A site that mixes exposed backbone, greasy leucines and a polar loop rich in histidine and threonine asks a binder to supply both hydrogen bonds and nonpolar cover. Here that site belongs to the CP-type G domain of RsgA, a small ribosomal subunit biogenesis GTPase from Opitutus terrae. All structures and binding changes below are computed predictions, not experimental observations.

Target sequence: AEQVLATNVDTVFLVTGLDRDFNLRRIERYLAVARASEAQPVVVLNKSDLHPDARGAEAEVRRITRTAPVVTLSAARGDGIAALAPWLVPGATVALLGSSGAGKSTLINRLLGKQRQDTGPLSHAMNKGRHTTTHRELLALPGGALVIDTPGLREL

Starting 93-residue minibinder: RIEVYKETDKNGIITKAILKDFDKKGKILAIQTLYLDPDNPYIELTVYDGDKKTKFIADLDYEGFTVSTYKVDKKGNEKLIAIYDEDGDVIWQ

Backbone model:
């Protein structure tokens, strides 16, 4: 059985790309993990600008998510980001889960409101100091929500 | 897995947040603390590698940040071992 990934987290954004990253079975596995953690899952379909039928792909996802919200957006273009606002209220804690190809870094940069590639100064310094890191990063958004940037599943 | 703790002021604004990161066996890997008081924001990270503890403090200000790195002995004493600038280059060692 998959281990619970988070406690005391309000919401998990399950980020997947609408390109070659798109995988309904992976989305189902992520949903199970989010519910085991008792966090509200929100499926985020990123890279809507790259899919010829984003509406159709969204419909397929909604059939397997049932009641979980689904948000389709393009972090690269900045389209649809505002739809995440209900889960980013002041004091909210949100974890992002998704593969490295899902575009999480681009989405995080959009949520930060700055064109920063570095999500954490400590992570940058640790890389230069050649420390091996397995920890997640905690980020404060300008609107008062907390975001946890998790690496993709380390164990596939 | 992760565990999150938050403190808020009387207006509900988060002033401090702690993330604890654990391995699959439940052993602590890291503790990250954000001190979000607008007068003196900074980030503290302790990384555990077996019996070794390394502490990082990132002081944030207008013009960037620096990261101070400390070794922490078994009694909890901290010894500064390096300071990095915001580009990750060593300022002092």
């Amino acid at each position: 059985a998959e281990q619970v990934l988070a406690t005391n987290v309000d919401t998990v954004f399950l980020v997947t790309g609408l390109d070659r990253d798109f995988n309904l079975r992976r989305i189902e596995r992520y949903l199970a993990v989010a519910r085991a953690s008792e966090a509200q899952p929100v499926v985020v379909l990123n890279k809507s600008d790259l899919h010829p039928d984003a509406r159709g792909a969204e419909a397929e996802v909604r059939r397997i998510t049932r009641t979980a919200p689904v948000v389709t957006l393009s972090a690269a273009r900045g389209d649809g980001i505002a739809a995440l606002a209900p889960w980013l209220v002041p004091g909210a804690t949100v974890a992002l889960l998704g593969s490295s190809g899902a575009g999480k870094s681009t989405l995080i940069n959009r949520l930060l409101g700055k064109q920063r590639q570095d999500t954490g100064p400590l992570s940058h310094a640790m890389n230069k100091g050649r420390h091996t890191t397995t920890h997640r990063e905690l980020l404060a958004l300008p609107g008062g929500a907390l975001v946890i940037d998790t690496p993709g599943l380390r164990e596939l | 897995r992760i565990e999150v703790y938050k403190e808020t002021d009387k207006n509900g604004i988060i002033t401090k947040a702690i993330l604890k990161d654990f391995d699959k066996k439940g052993k602590i890997l890291a503790i990250q603390t954000l001190y979000l008081d607008p007068d003196n924001p900074y980030i503290e990270l302790t990384v555990y590698d077996g019996d070794k503890k390394t502490k990082f403090i990132a002081d944030l200000d207008y013009e960037g940040f620096t990261v101070s790195t400390y070794k922490v002995d078994k009694k909890g004493n901290e010894k500064l071992i390096a300071i990095y600038d915001e580009d990750g280059d060593v300022i002092w060692q």

The binder's first strand pairs with the target's backbone, and its Lys6 forms a salt bridge with target Asp10. Binder Leu19 and Leu34 rest on target Leu138, while later strands cover the helical stretch around target Leu122 and Met126.

What happens with Ala30→Tyr and Phe56→Tyr, in the binder's third and fifth strands?

Prediction: Computed binding holds level, so the starting design stays. Tyr30 adds a hydrogen bond to the backbone of target Arg136, but binder Asp21 loses its own. Tyr56 leaves target His131 for Leu122 and Ala125. The gains and losses may cancel.

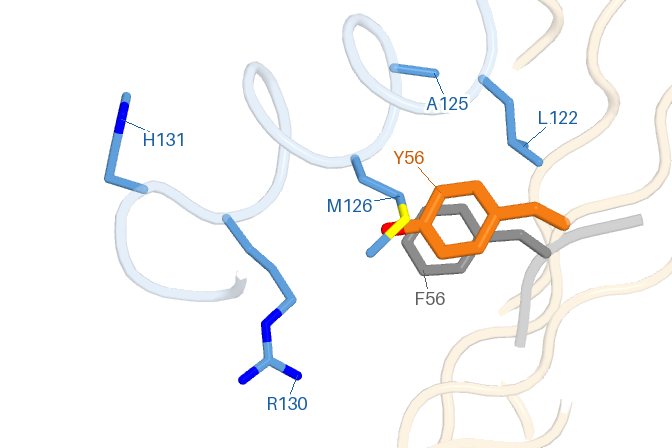
Phe56→Tyr near target Leu122, Met126 and His131, with the old side chain gray, the new one orange and target residues blue. Throughout, dashed lines are the polar contacts of just the one model drawn; the discussion ignores those that don't recur across predictions.

How about Leu19→Gln and Asp21→Gln in the second strand, with Phe56→Tyr and the loop swap Gly88→Glu?

Prediction: The design roughly ties with the start and is set aside. Both glutamines hydrogen-bond to target backbone, and Glu88 meets target His124 and Lys128. In exchange, the salt bridge to target Arg136 disappears, as does position 19's contact with target Ile148.

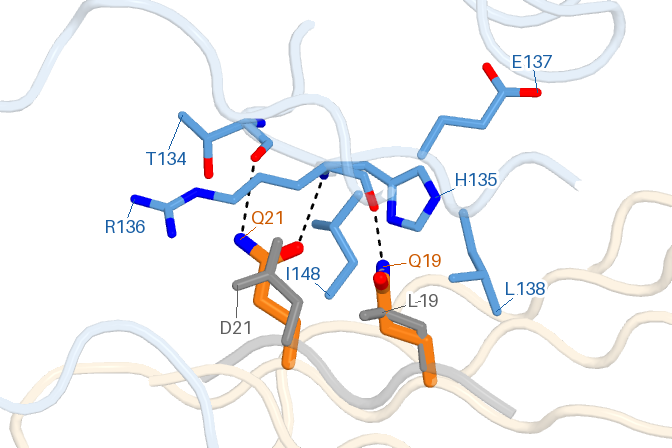
Leu19→Gln and Asp21→Gln beside target Thr134, Arg136 and Leu138.

What if Ala30→Tyr comes with Thr8→Phe, Asn11→Lys and Phe22→Tyr?

Prediction: Computed binding goes up, and all four swaps carry forward. Tyr30 keeps alanine's contact with target His135 and again reaches the Arg136 backbone. Phe8 only grazes target Gly91, while Lys11 and Tyr22 make no lasting contact. Tyr30 looks the likeliest contributor, but it brought no net gain alongside Tyr56, so the credit belongs to the set.

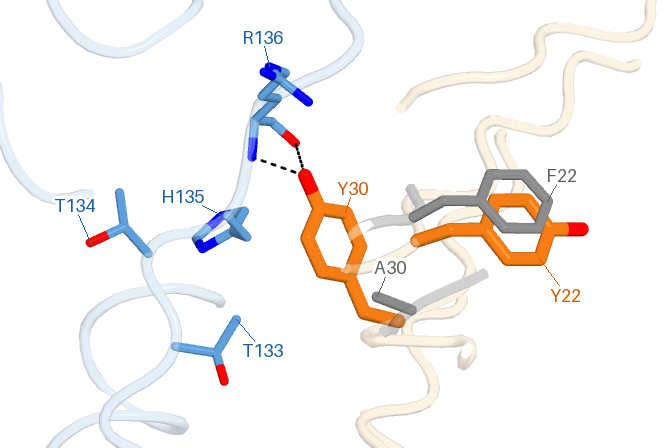
Ala30→Tyr and Phe22→Tyr with target His135 and Arg136.

What does Phe56→Tyr do alone on this new background?

Prediction: It scores about level with the best design so far and is not kept. The binder shifts, and the ring moves from target Ala125 and Met126 to His131 and Thr133. The first strand gains backbone pairing, but binder Leu45 loses target Leu122 and Met126.

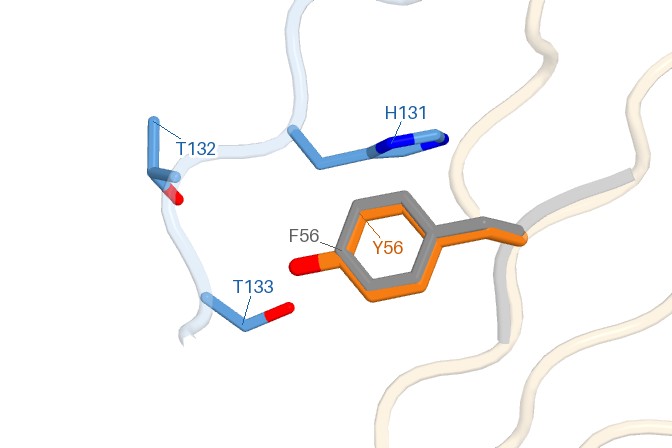
Phe56→Tyr near target His131 and Thr133, with the old binder laid onto the new pose.

What comes of reverting Tyr30→Ala while making the loop swaps Lys25→Asn, Phe65→Tyr and Asp89→Asn?

Prediction: The modelled interaction hardly changes, and nothing is adopted. Position 30 gives up its hydrogen bond to target Arg136, while Tyr65 makes one to the backbone of target Pro121, perhaps compensating. Neither asparagine engages the target.

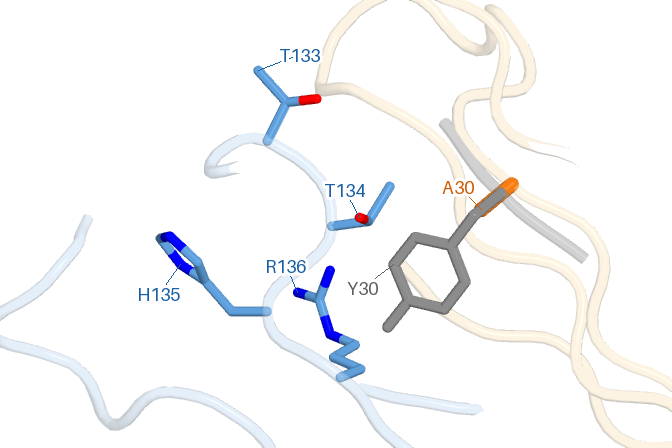
Tyr30→Ala beside target Thr134, His135 and Arg136.

How does Phe65→Tyr fare when paired with Asp49→Glu in the fourth strand?

Prediction: The pair is predicted to boost binding, and both swaps stay. Asp49 had no stable partner, whereas Glu49 hydrogen-bonds to target His131, Thr133 and the backbone of Thr132. Its extra methylene plausibly brings the carboxylate within reach of this polar loop. Tyr65 lies against target Pro121, as phenylalanine did.

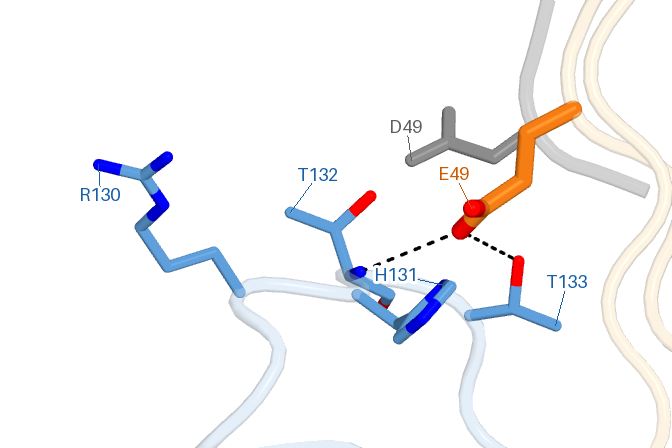
Asp49→Glu with target His131, Thr132 and Thr133.

Does removing an aromatic ring with Tyr65→Ile matter?

Prediction: Computed binding is essentially unchanged, and Tyr65 remains. Isoleucine also sits against target Pro121, suggesting that this contact needs no ring.

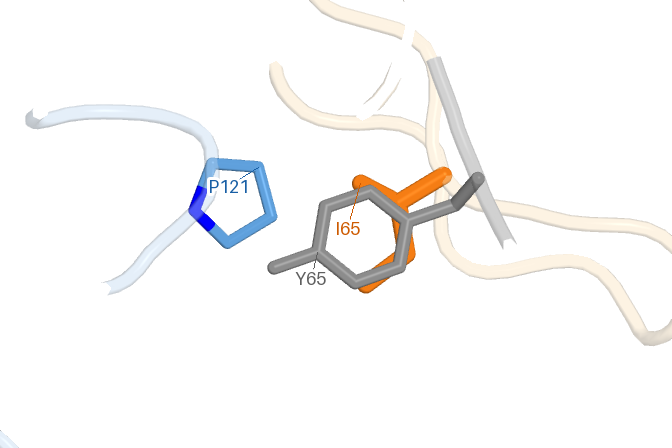
Tyr65→Ile next to target Pro121.

What follows from the strand swaps Glu3→Leu, Lys6→Arg, Tyr30→Ser and Leu45→Glu?

Prediction: The modelled interaction gets weaker, and the set is dropped. Arg6 preserves lysine's links to target Asp10, Gly91 and Thr93, and Leu3 settles on target Thr7. However, Ser30 loses tyrosine's contacts and the binder shifts. Position 45 trades contact with target Leu122, Met126 and His135 for a negative charge near target Glu137. Lost packing and repulsion are both plausible causes.

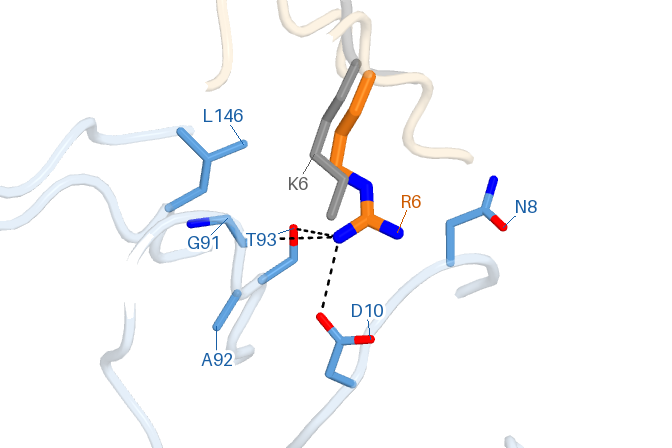
Lys6→Arg among target Asp10, Gly91, Thr93 and Leu146.

And Tyr30→Ser together with Glu49→Asp, Tyr65→Lys and Lys75→Asp?

Prediction: This comes out behind the best design so far and is discarded. In a shifted pose, Ser30 only brushes target His135, Asp49 loses the polar loop, and Lys65 leaves target Pro121. Loop position 75 has no regular partner before or after. Several footholds vanish together, so no single swap can be blamed.

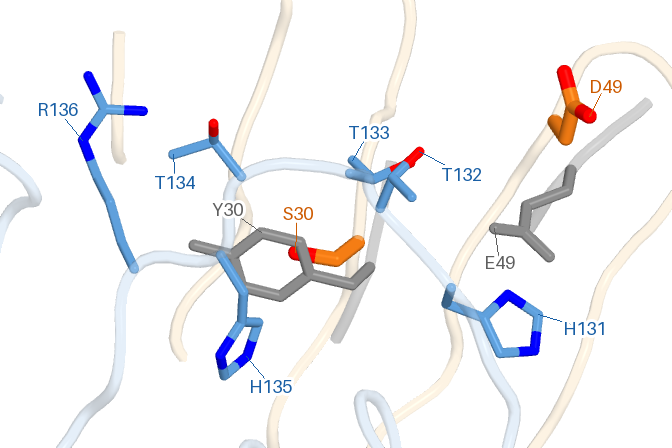
Tyr30→Ser and Glu49→Asp along the target loop from His131 to Arg136.

What happens when Tyr65→Phe removes just a hydroxyl?

Prediction: The two designs score about alike, so tyrosine is retained. Phe65 slips off target Pro121, but binder Glu86 touches that proline and binder Asp89 forms a salt bridge with target Lys128. This points to Glu49 as the main source of the earlier paired gain.

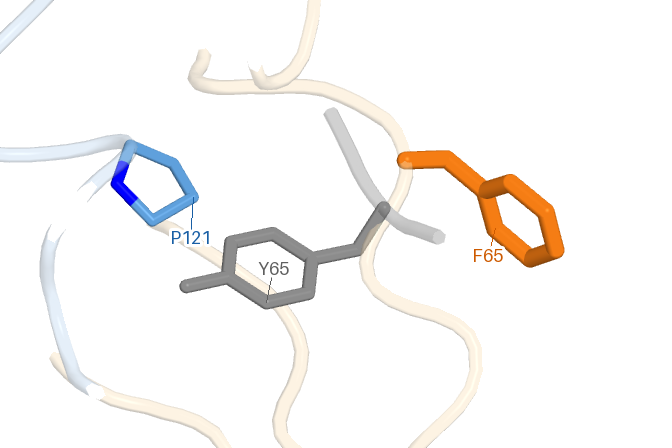
Tyr65→Phe near target Pro121.

How does the polar loop respond to Glu49→His?

Prediction: Computed binding goes down, and Glu49 stays. Histidine merely skims target Thr133 and replaces none of glutamate's hydrogen bonds. Given that aspartate also fails to engage, the loop seems to favor a carboxylate with enough reach.

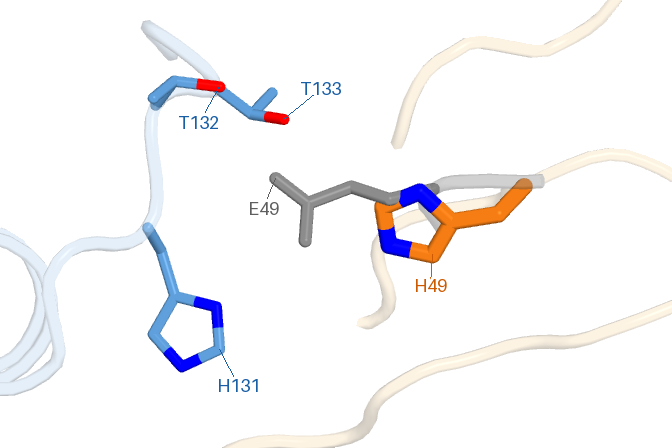
Glu49→His beside target His131, Thr132 and Thr133.

What about Arg1→Gly, at the tip of the first strand?

Prediction: It scores slightly above the best design so far and is kept. Arginine only lightly touched target Val4 and Leu5, and glycine does likewise, also grazing Gln3. These contacts do not explain the small gain.

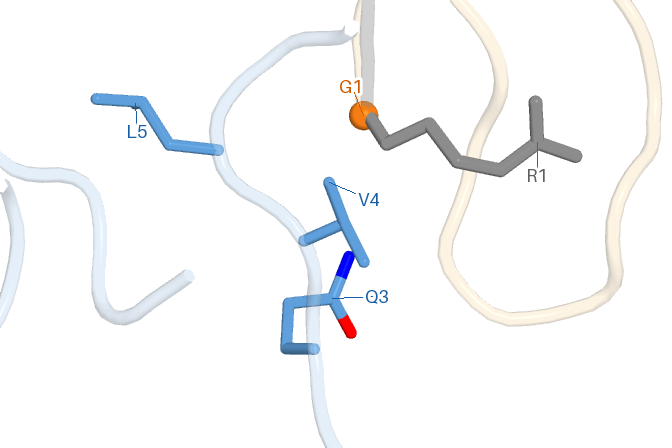
Arg1→Gly with target Gln3, Val4 and Leu5.

Where do Tyr22→Asp, Gln32→Asp, Leu34→Trp and Tyr65→Lys lead?

Prediction: They are predicted to diminish binding sharply, and none is kept. In the third strand, Asp32 loses glutamine's hydrogen bond to the target Arg136 backbone and sits near the like-charged Glu137. Trp34 spreads beyond target Leu138 onto Pro121, Leu139 and Ala140, while Lys65 moves from Pro121 to target Lys114. Position 22 still has no partner. Elsewhere, binder Tyr30 loses its hydrogen bond, and binder Lys6 and Ala17 leave target Leu146. Repulsion and added bulk may both disturb the fit.

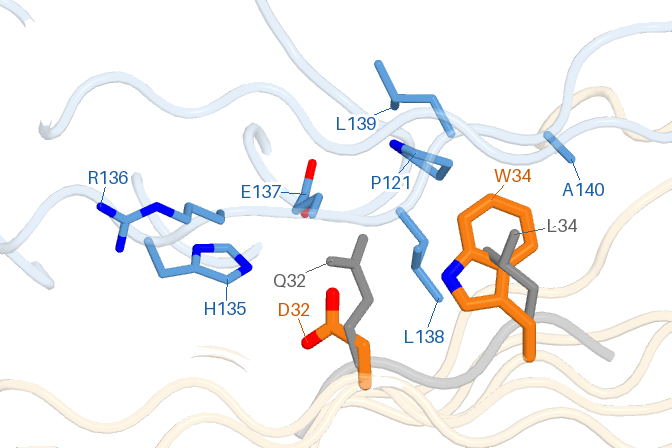
Leu34→Trp and Gln32→Asp near target Pro121, Arg136, Glu137 and Leu138.

Do Tyr42→Glu in the fourth strand and Asp89→Asn in a loop make a difference?

Prediction: Modelled binding stays much the same, and neither is taken up. Position 42 has no consistent target contact in either form, and position 89 loses only a faint touch on target Lys128.

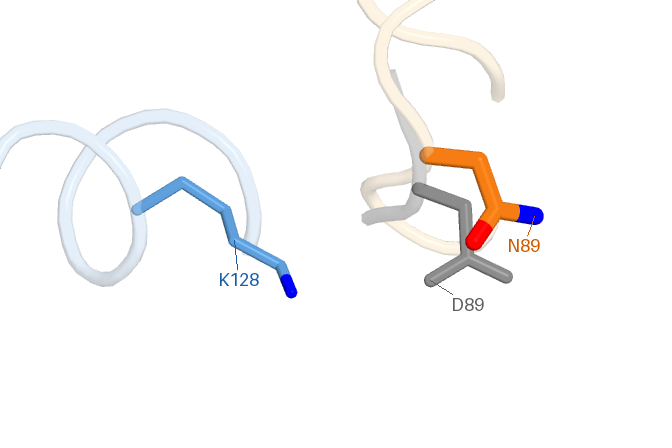
Asp89→Asn with target Lys128.

What if Phe56→Tyr is combined with Ile43→Gln in the neighboring strand?

Prediction: The pair comes out slightly ahead, and both are kept. Gln43 maintains isoleucine's contact with target Leu122. Tyr56 retains the ring's contacts with target Ala125, Met126 and His131 and adds a hydrogen bond to that histidine, although binder Ile2 loses some contacts. The new bond may help, but earlier Tyr56 designs were neutral and Gln43 is untested alone.

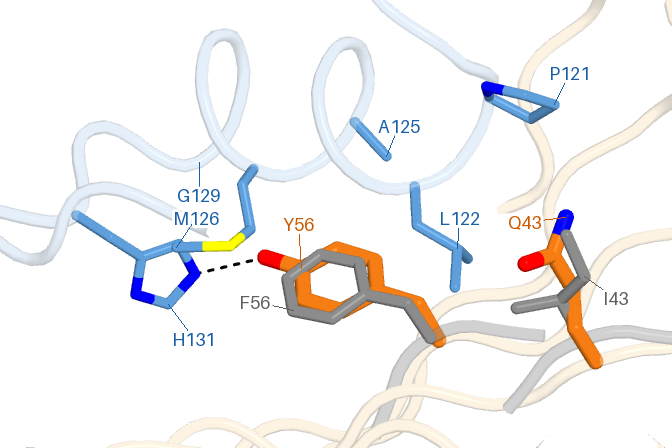
Phe56→Tyr and Ile43→Gln against target Leu122, Ala125, Met126 and His131.

This is the best design overall, carrying Arg1→Gly, Thr8→Phe, Asn11→Lys, Phe22→Tyr, Ala30→Tyr, Ile43→Gln, Asp49→Glu, Phe56→Tyr and Phe65→Tyr. It scores far above the start in the prediction, with moderate confidence in the modelled interface.

Final sequence: GIEVYKEFDKKGIITKAILKDYDKKGKILYIQTLYLDPDNPYQELTVYEGDKKTKYIADLDYEGYTVSTYKVDKKGNEKLIAIYDEDGDVIWQ

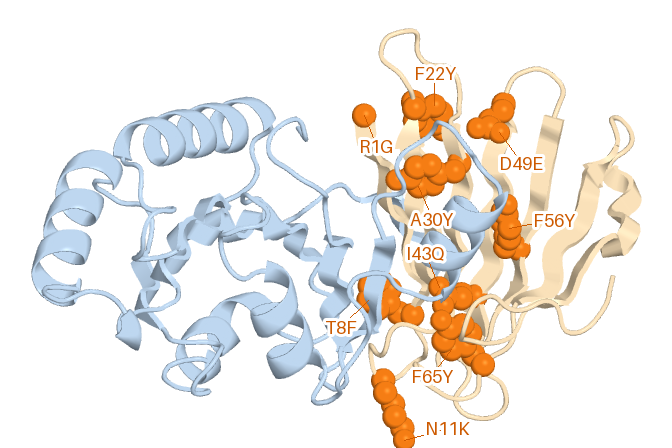
The final complex, with the target pale blue, the binder pale orange and side chains that differ from the start as orange spheres.

The predictions favor a binder that pairs its first strand with the target's backbone and offers target Asp10 a positive side chain from position 6. Binder leucines 19 and 34 cover target Leu138, and binder Leu45 covers target Leu122 and Met126.

Around this nonpolar center, the predictions favor side chains long enough to hydrogen-bond to the target's polar loop. Glutamate at binder position 49 has the clearest support, while the cases for Tyr30 and Gln32 rest on combined swaps. Position 56 accommodates phenylalanine or tyrosine, and position 65 accepts either of those or isoleucine.

The choices to avoid are aspartate or histidine at 49 and acids at 32 or 45, which land near target Glu137. Serine at 30, tryptophan at 34 and lysine at 65 also deserve caution: each appears only in designs with weaker computed binding, though always alongside other swaps.